The site on this tail protein from Eubacteriales poses a mixed chemical problem: a binder must cover prolines, leucines and tyrosines while accommodating the acidic and basic side chains that lie among them. The binder here is a nanobody (VHH). Nothing has been measured, and every structure and outcome described is a computational prediction.

Target sequence: MDTNYRGYLMKVSDYVVSGKFFQEYKSTPNRQSDLNPWTDSTGLTHRNVLPHTRSTITFTTPPLYLEDKIELQRHFPKRTLVVIEYWNDETNDYASGNFYIPDVEFSVLMSYENTVLYRPITFELIEY

Starting nanobody: EVQLVESGGGLVQAGGSLRLSCVASGIESGLNDVAWYRQPPGNERDWVATIKGDLPAYADSVKGRFTVSRDNAKNTLYLQMNSLEPEDTATYYCWDKDRNIWGQGTLVTVSS

The predicted pose of the binder on its target:
Amino acid sequence: MDTNYRGYLMKVSDYVVSGKFFQEYKSTPNRQSDLNPWTDSTGLTHRNVLPHTRSTITFTTPPLYLEDKIELQRHFPKRTLVVIEYWNDETNDYASGNFYIPDVEFSVLMSYENTVLYRPITFELIEY
Amino acid sequence: EVQLVESGGGLVQAGGSLRLSCVASGIESGLNDVAWYRQPPGNERDWVATIKGDLPAYADSVKGRFTVSRDNAKNTLYLQMNSLEPEDTATYYCWDKDRNIWGQGTLVTVSS
Repeated sequence: MDTNYRGYLMKVSDYVVSGKFFQEYKSTPNRQSDLNPWTDSTGLTHRNVLPHTRSTITFTTPPLYLEDKIELQRHFPKRTLVVIEYWNDETNDYASGNFYIPDVEFSVLMSYENTVLYRPITFELIEY
Repeated sequence: EVQLVESGGGLVQAGGSLRLSCVASGIESGLNDVAWYRQPPGNERDWVATIKGDLPAYADSVKGRFTVSRDNAKNTLYLQMNSLEPEDTATYYCWDKDRNIWGQGTLVTVSS
């Protein structure tokens, strides 16, 4: 069976993010919000579903050496919007959106003379 | 076709030792940035050890008991596992990070 999948989960601008960076990858595509939902006297929930959709992607890297951390980091500048093309599991096709990158925590596992090894790094990507 | 094949798993009593091997085939250059992961029954896959060049590192749960090494003449990654505990029971996988290729896994069962 042919699919629309092209061998990558996400591309940031022109940079295809290699699968080597994904120890874990999760997405909640096309999220919507309810404005002031309420439950009536029969128990039925009434939702005022807002039409705007936004996806959330969270991934965790394997332990990364400094070189690989720097390579990845330069494509995910914090507190900016970046354009990400990603595999959308609800549509079974690629989608693009502007994603916000909040502050990232870095945890050092080992410090060497010429490099650093980081514990898994978590990136939370929030579509506007 | 590039493949990684793990071997050396089996049943061992607590306190025992096993040496796992991961042989890479279909490559002309050696292994460089490689890792061992394990998946306990019914649980998620966990990082065990990594080695890049001559720089090994270990998860806290295995430090002092496990040793990762590589023999590039044989395109083989090793995991020496000593002082095994029942909690080490898992399927062990090797990962060639540069090529993003995983092996099929080898089962290690540690009985009490």

Numbering is sequential along each chain and follows no antibody scheme. Each design is built on, and compared with, the best one so far, called the incumbent.

The first design is Asp33Tyr/Lys97Met. In the starting nanobody, Asp33 of CDR1 lies near the like-charged target Asp68, and Lys97 of CDR3 only grazes target Lys20 and Pro63. Predicted binding is greatly improved, and this design becomes the incumbent. Tyr33 hydrogen-bonds to the backbone of target Pro63 and rests against target Tyr65, while Met97 contacts target Pro62. Relief of charge repulsion and added nonpolar contact are both plausible causes, which this pair alone cannot separate.

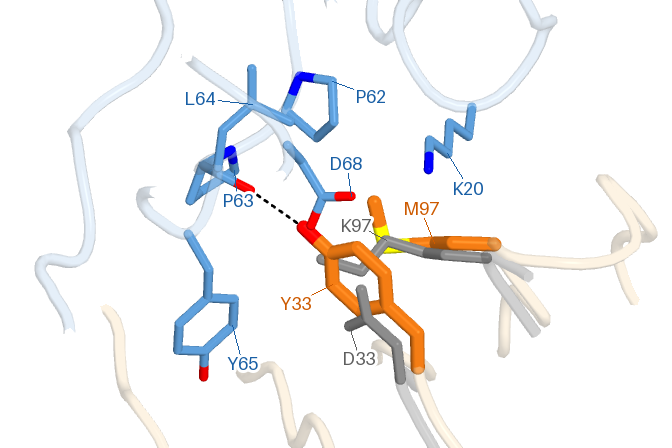
Asp33Tyr/Lys97Met, with old side chains in gray, new ones in orange, and target Lys20, Pro62, Pro63, Tyr65 and Asp68 in blue. Each close-up shows one of several predicted models, with close polar atoms joined by dashes; the text follows the consensus of the predictions, so the two can differ.

Tyr33Asp keeps Met97 but removes the ring that meets target Pro63 and Tyr65. The reversal is expected to reduce affinity sharply. Asp33 again sits near target Asp68, where the carboxylates probably repel. Tyrosine is thus preferred to aspartate in its own right, while the contribution of Met97 remains uncertain.

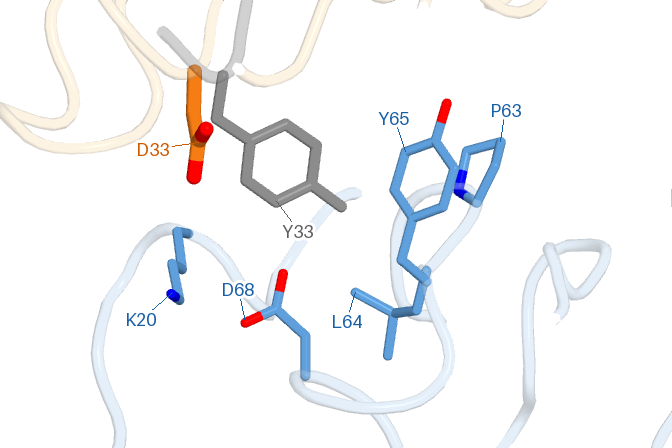
Tyr33Asp beside target Pro63, Tyr65 and Asp68.

In CDR3, Asn100Leu replaces a small amide that lies against target Gly19. Predicted binding is much reduced. The leucine touches target Lys20 as well as Gly19, and binder Tyr33 loses its hydrogen bond to the target Pro63 backbone. A branched hydrocarbon may fit this polar patch poorly.

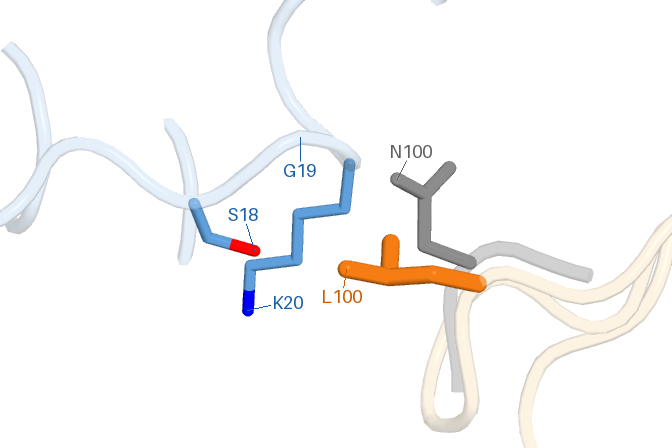
Asn100Leu with target Ser18, Gly19 and Lys20.

Asn100Thr exchanges the same neighbor of target Gly19 for a short hydroxyl-bearing residue. Predicted binding is reduced, though less than with leucine. Threonine also contacts target Gly19 and Lys20, so polarity alone seems insufficient, and the shape of asparagine may matter.

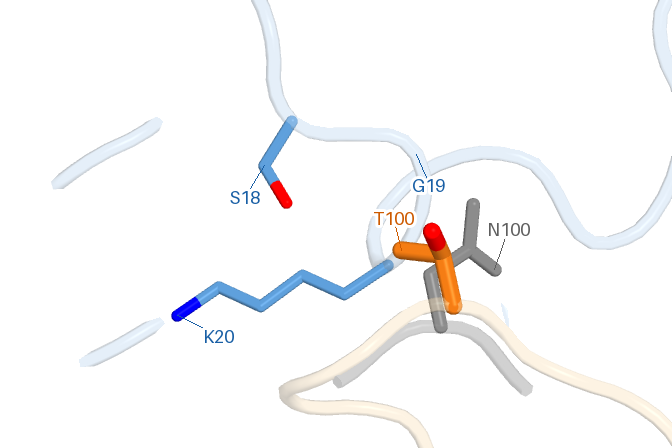
Asn100Thr with target Ser18, Gly19 and Lys20.

Trp95Tyr alters the CDR3 indole that rests on target Lys20 and Pro62. A large loss of affinity is predicted, and the nanobody can no longer be placed reliably on the target. The broad indole probably covers the lysine chain and proline ring in a way that a single ring cannot.

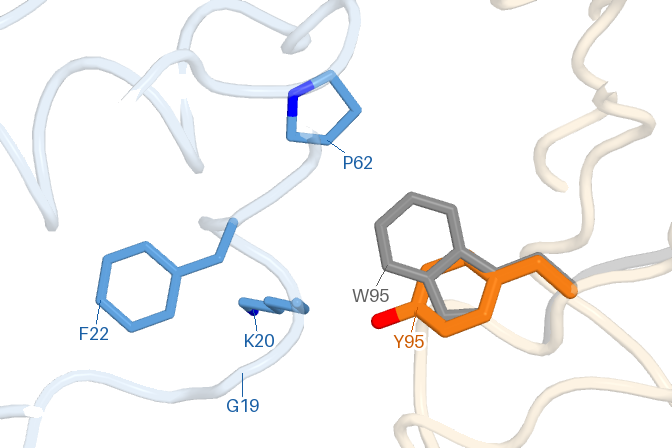
Trp95Tyr near target Gly19, Lys20, Phe22 and Pro62.

Thr50Trp/Lys52Arg changes CDR2, where Thr50 brushes target Tyr65, and Lys52 lies along that tyrosine while forming salt bridges with target Glu67 and Asp68. Predicted binding falls steeply. Trp50 reaches target Pro63, and Arg52 keeps target Tyr65 and Glu67 but lacks the bridge to Asp68. Binder Met97 gains contact with target Lys20, while binder Leu55 loses its packing against target Tyr65. Either the added bulk or the lost charge pair could be responsible.

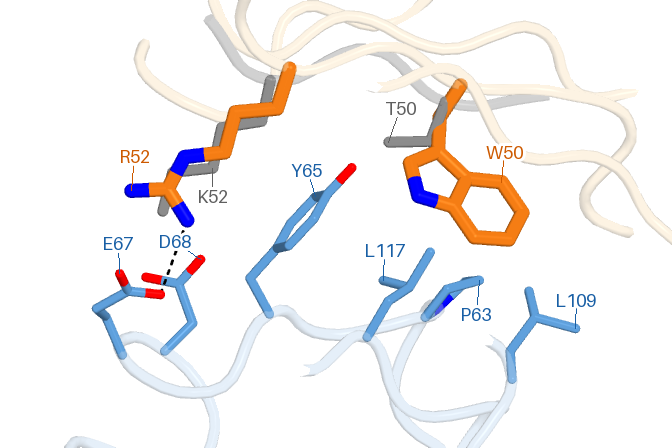
Thr50Trp/Lys52Arg among target Pro63, Tyr65, Glu67 and Asp68.

Thr50Ser removes only a methyl group from the residue at the edge of target Tyr65. This substitution is expected to reduce affinity. Serine makes no persistent target contact, suggesting that the methyl fills a small space or helps hold CDR2 in shape.

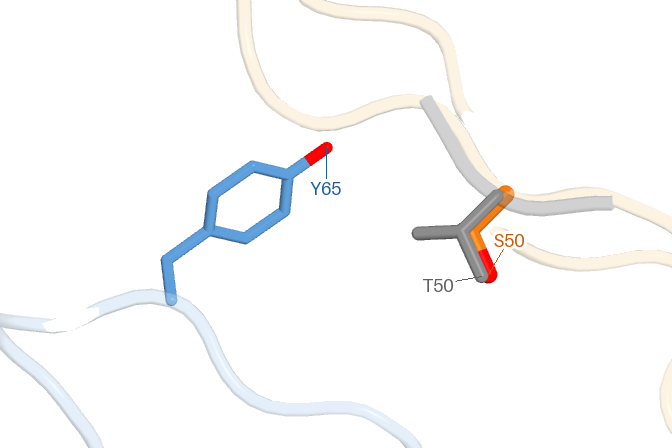
Thr50Ser next to target Tyr65.

Lys52Val/Trp95Gly replaces both the lysine that engages target Tyr65, Glu67 and Asp68 and the indole on target Lys20 and Pro62. Predicted binding is greatly reduced, with no dependable arrangement of the complex. Given the result for Trp95Tyr, removing the indole may be enough to explain this, so the cost of Val52 is unknown.

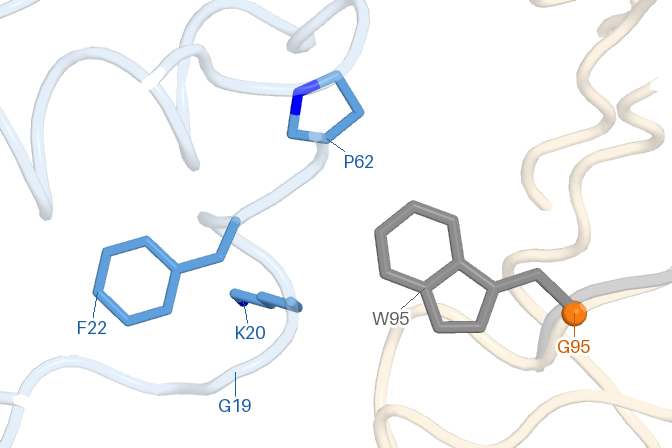
Trp95Gly laid onto the earlier design's pose, with target Gly19, Lys20, Phe22 and Pro62.

In CDR1, Tyr33Asp/Val34Ala changes the tyrosine that contacts target Pro63 and Tyr65, along with a valine that has no lasting target contact. Expected affinity is far lower. Asp33 returns to the vicinity of target Asp68, and Ala34 stays out of the interface. The result resembles Tyr33Asp alone and says little about alanine.

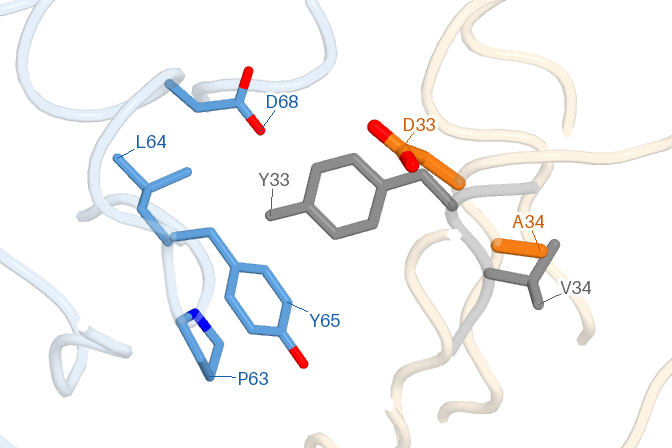
Tyr33Asp/Val34Ala with target Pro63, Leu64, Tyr65 and Asp68.

Leu55Phe enlarges a CDR2 residue that sits against target Tyr65 and Tyr112 and makes a backbone hydrogen bond to Tyr65. Predicted binding is reduced. Phenylalanine keeps these interactions and also touches target Thr115, so the contacts do not explain the loss. The rigid ring may simply fit less well.

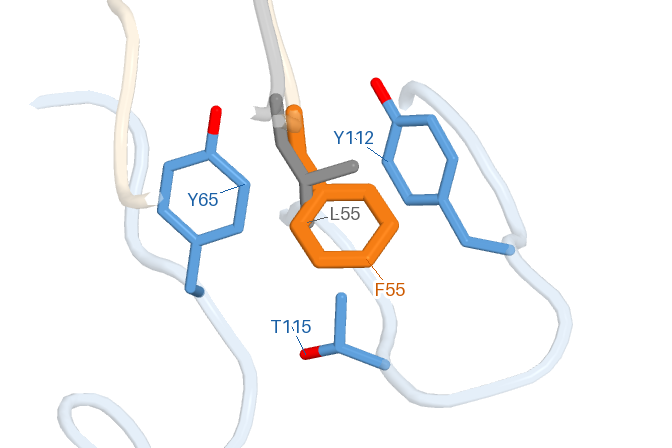
Leu55Phe with target Tyr65, Tyr112 and Thr115.

Ala57Tyr puts a large ring at a CDR2 position that lightly touches target Tyr65, Tyr112 and Leu117. The design is expected to reduce affinity greatly. Tyr57 presses against target Tyr65 and Leu117, and binder Trp95 gains target Gln23. However, binder Tyr33 and Lys52 both lose contact with target Tyr65, and Tyr33 loses its hydrogen bond. The new ring appears to displace its neighbors.

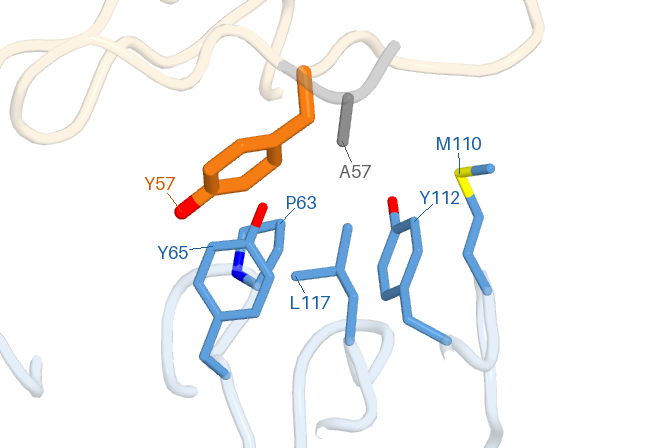
Ala57Tyr among target Pro63, Tyr65, Tyr112 and Leu117.

Leu55Arg/Trp95Phe introduces a charge where leucine meets target Tyr65 and Tyr112, and shrinks the ring on target Lys20 and Pro62. Predicted binding is far weaker, and no binding orientation emerges with confidence. This agrees with a need for tryptophan at binder position 95, although Arg55 may contribute.

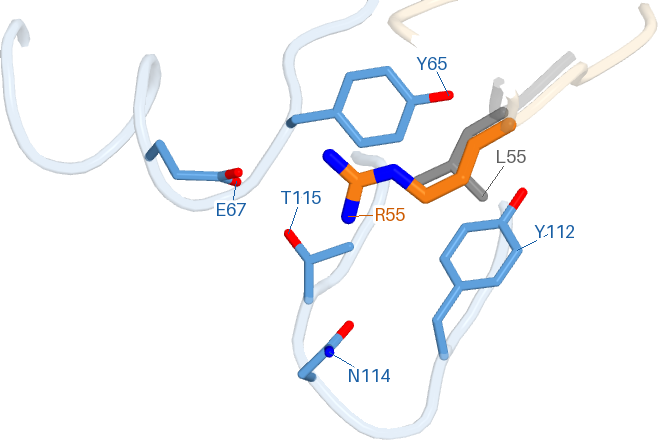
Leu55Arg near target Tyr65, Glu67, Tyr112 and Thr115.

Tyr33His/Tyr58His replaces the CDR1 tyrosine on target Pro63 and Tyr65 and a CDR2 tyrosine that skims target Leu109. Predicted binding is essentially unchanged, and the incumbent stays. His33 only grazes target Tyr65 and Asp68, and His58 has no stable contact. Unless the substitutions offset each other, a flat, largely uncharged ring at position 33 may matter more than the tyrosine hydrogen bond.

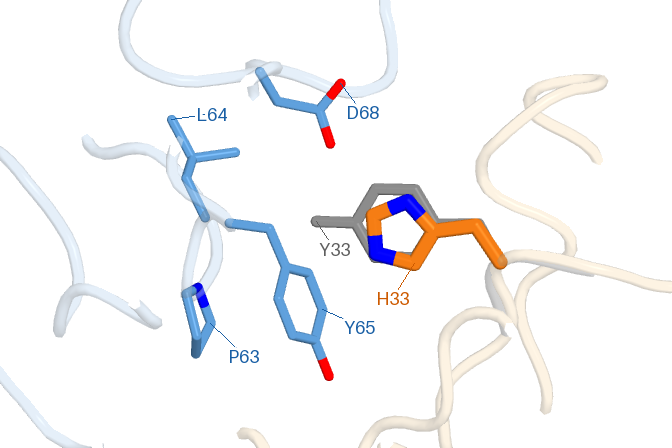
Tyr33His with target Pro63, Leu64, Tyr65 and Asp68.

Leu55Val/Asn100His shortens the side chain on target Tyr65 and Tyr112 and enlarges the one on target Gly19. Modelled affinity drops sharply. Val55 retains the leucine's contacts, and binder Ala57 gains target Leu117. His100 lies across target Ser18, Gly19 and Lys20, hydrogen-bonding to Ser18 and the Lys20 backbone. These added contacts do not explain the decline. Earlier results at position 100 cast suspicion on histidine, but neither substitution is isolated.

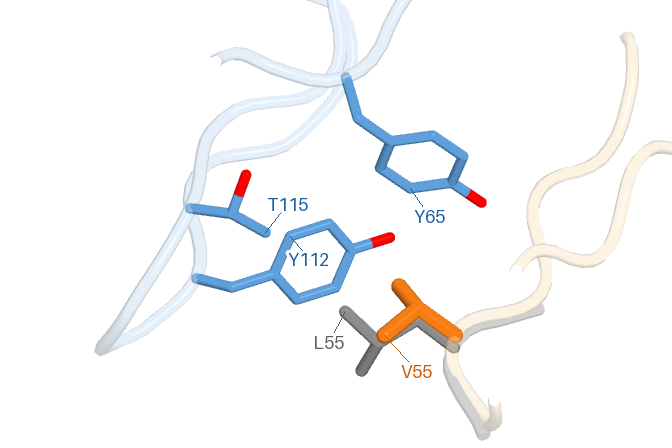
Leu55Val with target Tyr65, Tyr112 and Thr115.

Leu55Ile moves the branch point of the side chain facing target Tyr65 and Tyr112. Predicted binding is about the same, so leucine is retained. Isoleucine preserves the packing and the backbone hydrogen bond, and binder Ala57 again meets target Leu117. An aliphatic group of this size seems adequate in either shape.

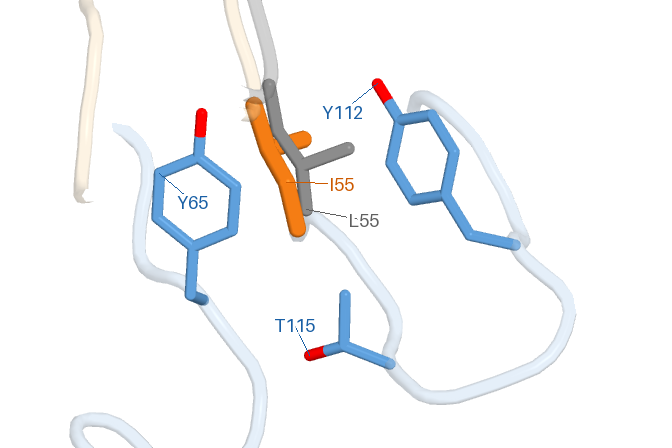
Leu55Ile with target Tyr65, Tyr112 and Thr115.

Pro56Tyr replaces a CDR2 proline whose backbone hydrogen-bonds to target Tyr112. The substitution is expected to enhance affinity, and this design becomes the incumbent. Tyr56 makes only glancing contact with target Tyr65 and Tyr112. Binder Tyr33 loses its hydrogen bond to target Pro63 and its packing against target Tyr65, and binder Leu55 loses its backbone hydrogen bond. The contacts do not account for the gain; releasing the proline's backbone constraint may let the loop settle differently.

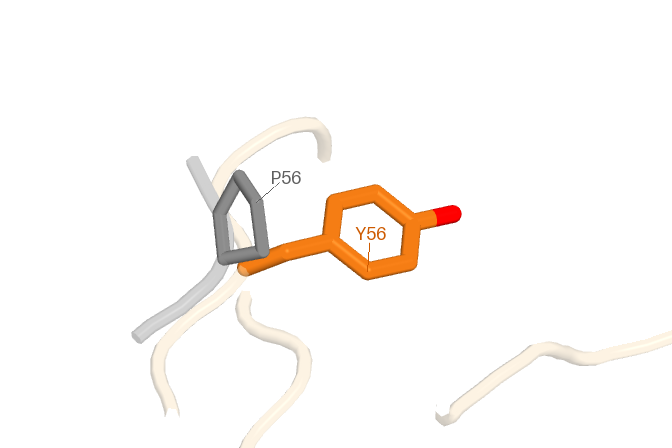
Pro56Tyr, with no target residue close enough to be drawn.

With Tyr56 in place, Tyr33Gly deletes a side chain that now only brushes target Lys20, Pro63, Leu64 and Asp68. Predicted binding is greatly reduced, and the nanobody's position becomes uncertain. The ring may fill space or support CDR1 despite its light contacts, and glycine may also loosen the loop.

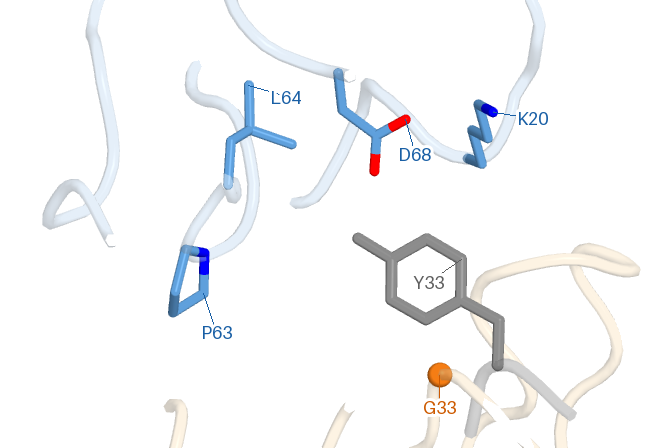
Tyr33Gly near target Lys20, Pro63, Leu64 and Asp68.

Tyr33Ile puts a branched aliphatic group in place of the same lightly engaged ring. Expected affinity is again far lower, with no reliable placement on the target. Hydrophobicity alone therefore seems insufficient. Of the residues tried here, only the aromatic tyrosine and histidine are tolerated.

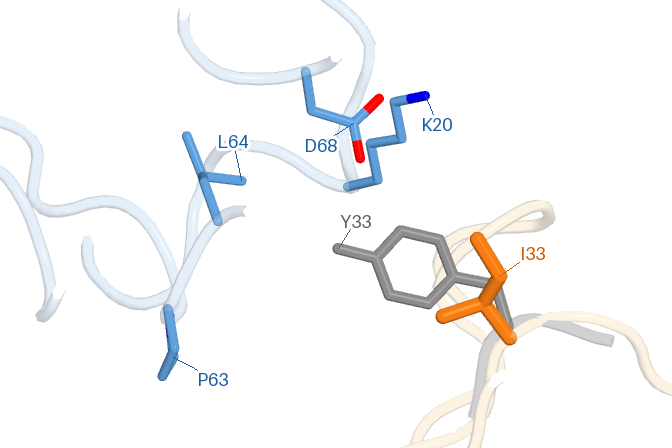
Tyr33Ile laid onto the earlier design's pose, with target Lys20, Pro63, Leu64 and Asp68.

The best design overall is Asp33Tyr/Pro56Tyr/Lys97Met. Its predicted binding is greatly improved over the start, and its interface is modelled with moderate confidence.

Final nanobody: EVQLVESGGGLVQAGGSLRLSCVASGIESGLNYVAWYRQPPGNERDWVATIKGDLYAYADSVKGRFTVSRDNAKNTLYLQMNSLEPEDTATYYCWDMDRNIWGQGTLVTVSS

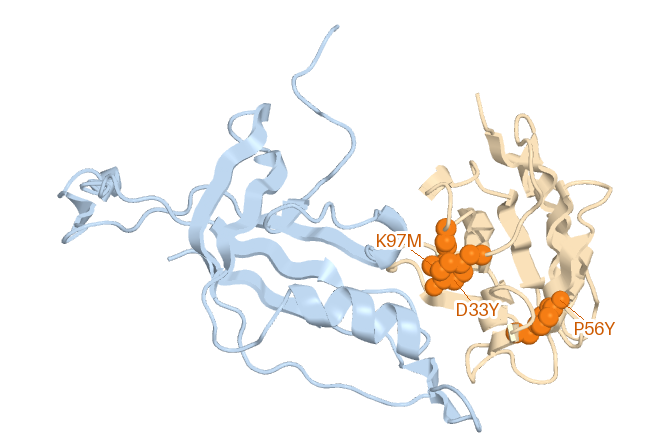
The final complex, with the target in pale blue, the binder in pale orange, and binder Tyr33, Tyr56 and Met97 as orange spheres.

Against this target, the predictions favor a binder that covers the loop from target Pro62 to Tyr65 and complements the charges beside it. The clearest preferences are tryptophan at binder position 95, over target Lys20 and Pro62, and an aromatic ring at position 33, near target Asp68. In CDR2, they favor keeping Lys52 opposite target Glu67 and Asp68, with leucine or isoleucine at 55 against target Tyr65, threonine at 50 and a small residue at 57. Tyrosine is preferred to proline at 56 for reasons that remain unclear. In CDR3, Asn100 suits target Gly19, and Met97 covers target Pro62, although its separate benefit is not established.

The framework supplies further, untested contacts in the final model: binder Tyr37 hydrogen-bonds to target Gln23, binder Trp47 lies on target Pro63 and Leu109, and binder Asp60 forms a salt bridge with target Arg119. Binder Glu44 remains near the like-charged target Glu24.

The predictions disfavor aspartate, glycine or isoleucine at binder position 33, a smaller residue at 95, aromatic bulk at 55 or 57, and the replacements tried at 100. Extra contacts alone are a poor guide, since several designs that gain them are predicted to bind less well.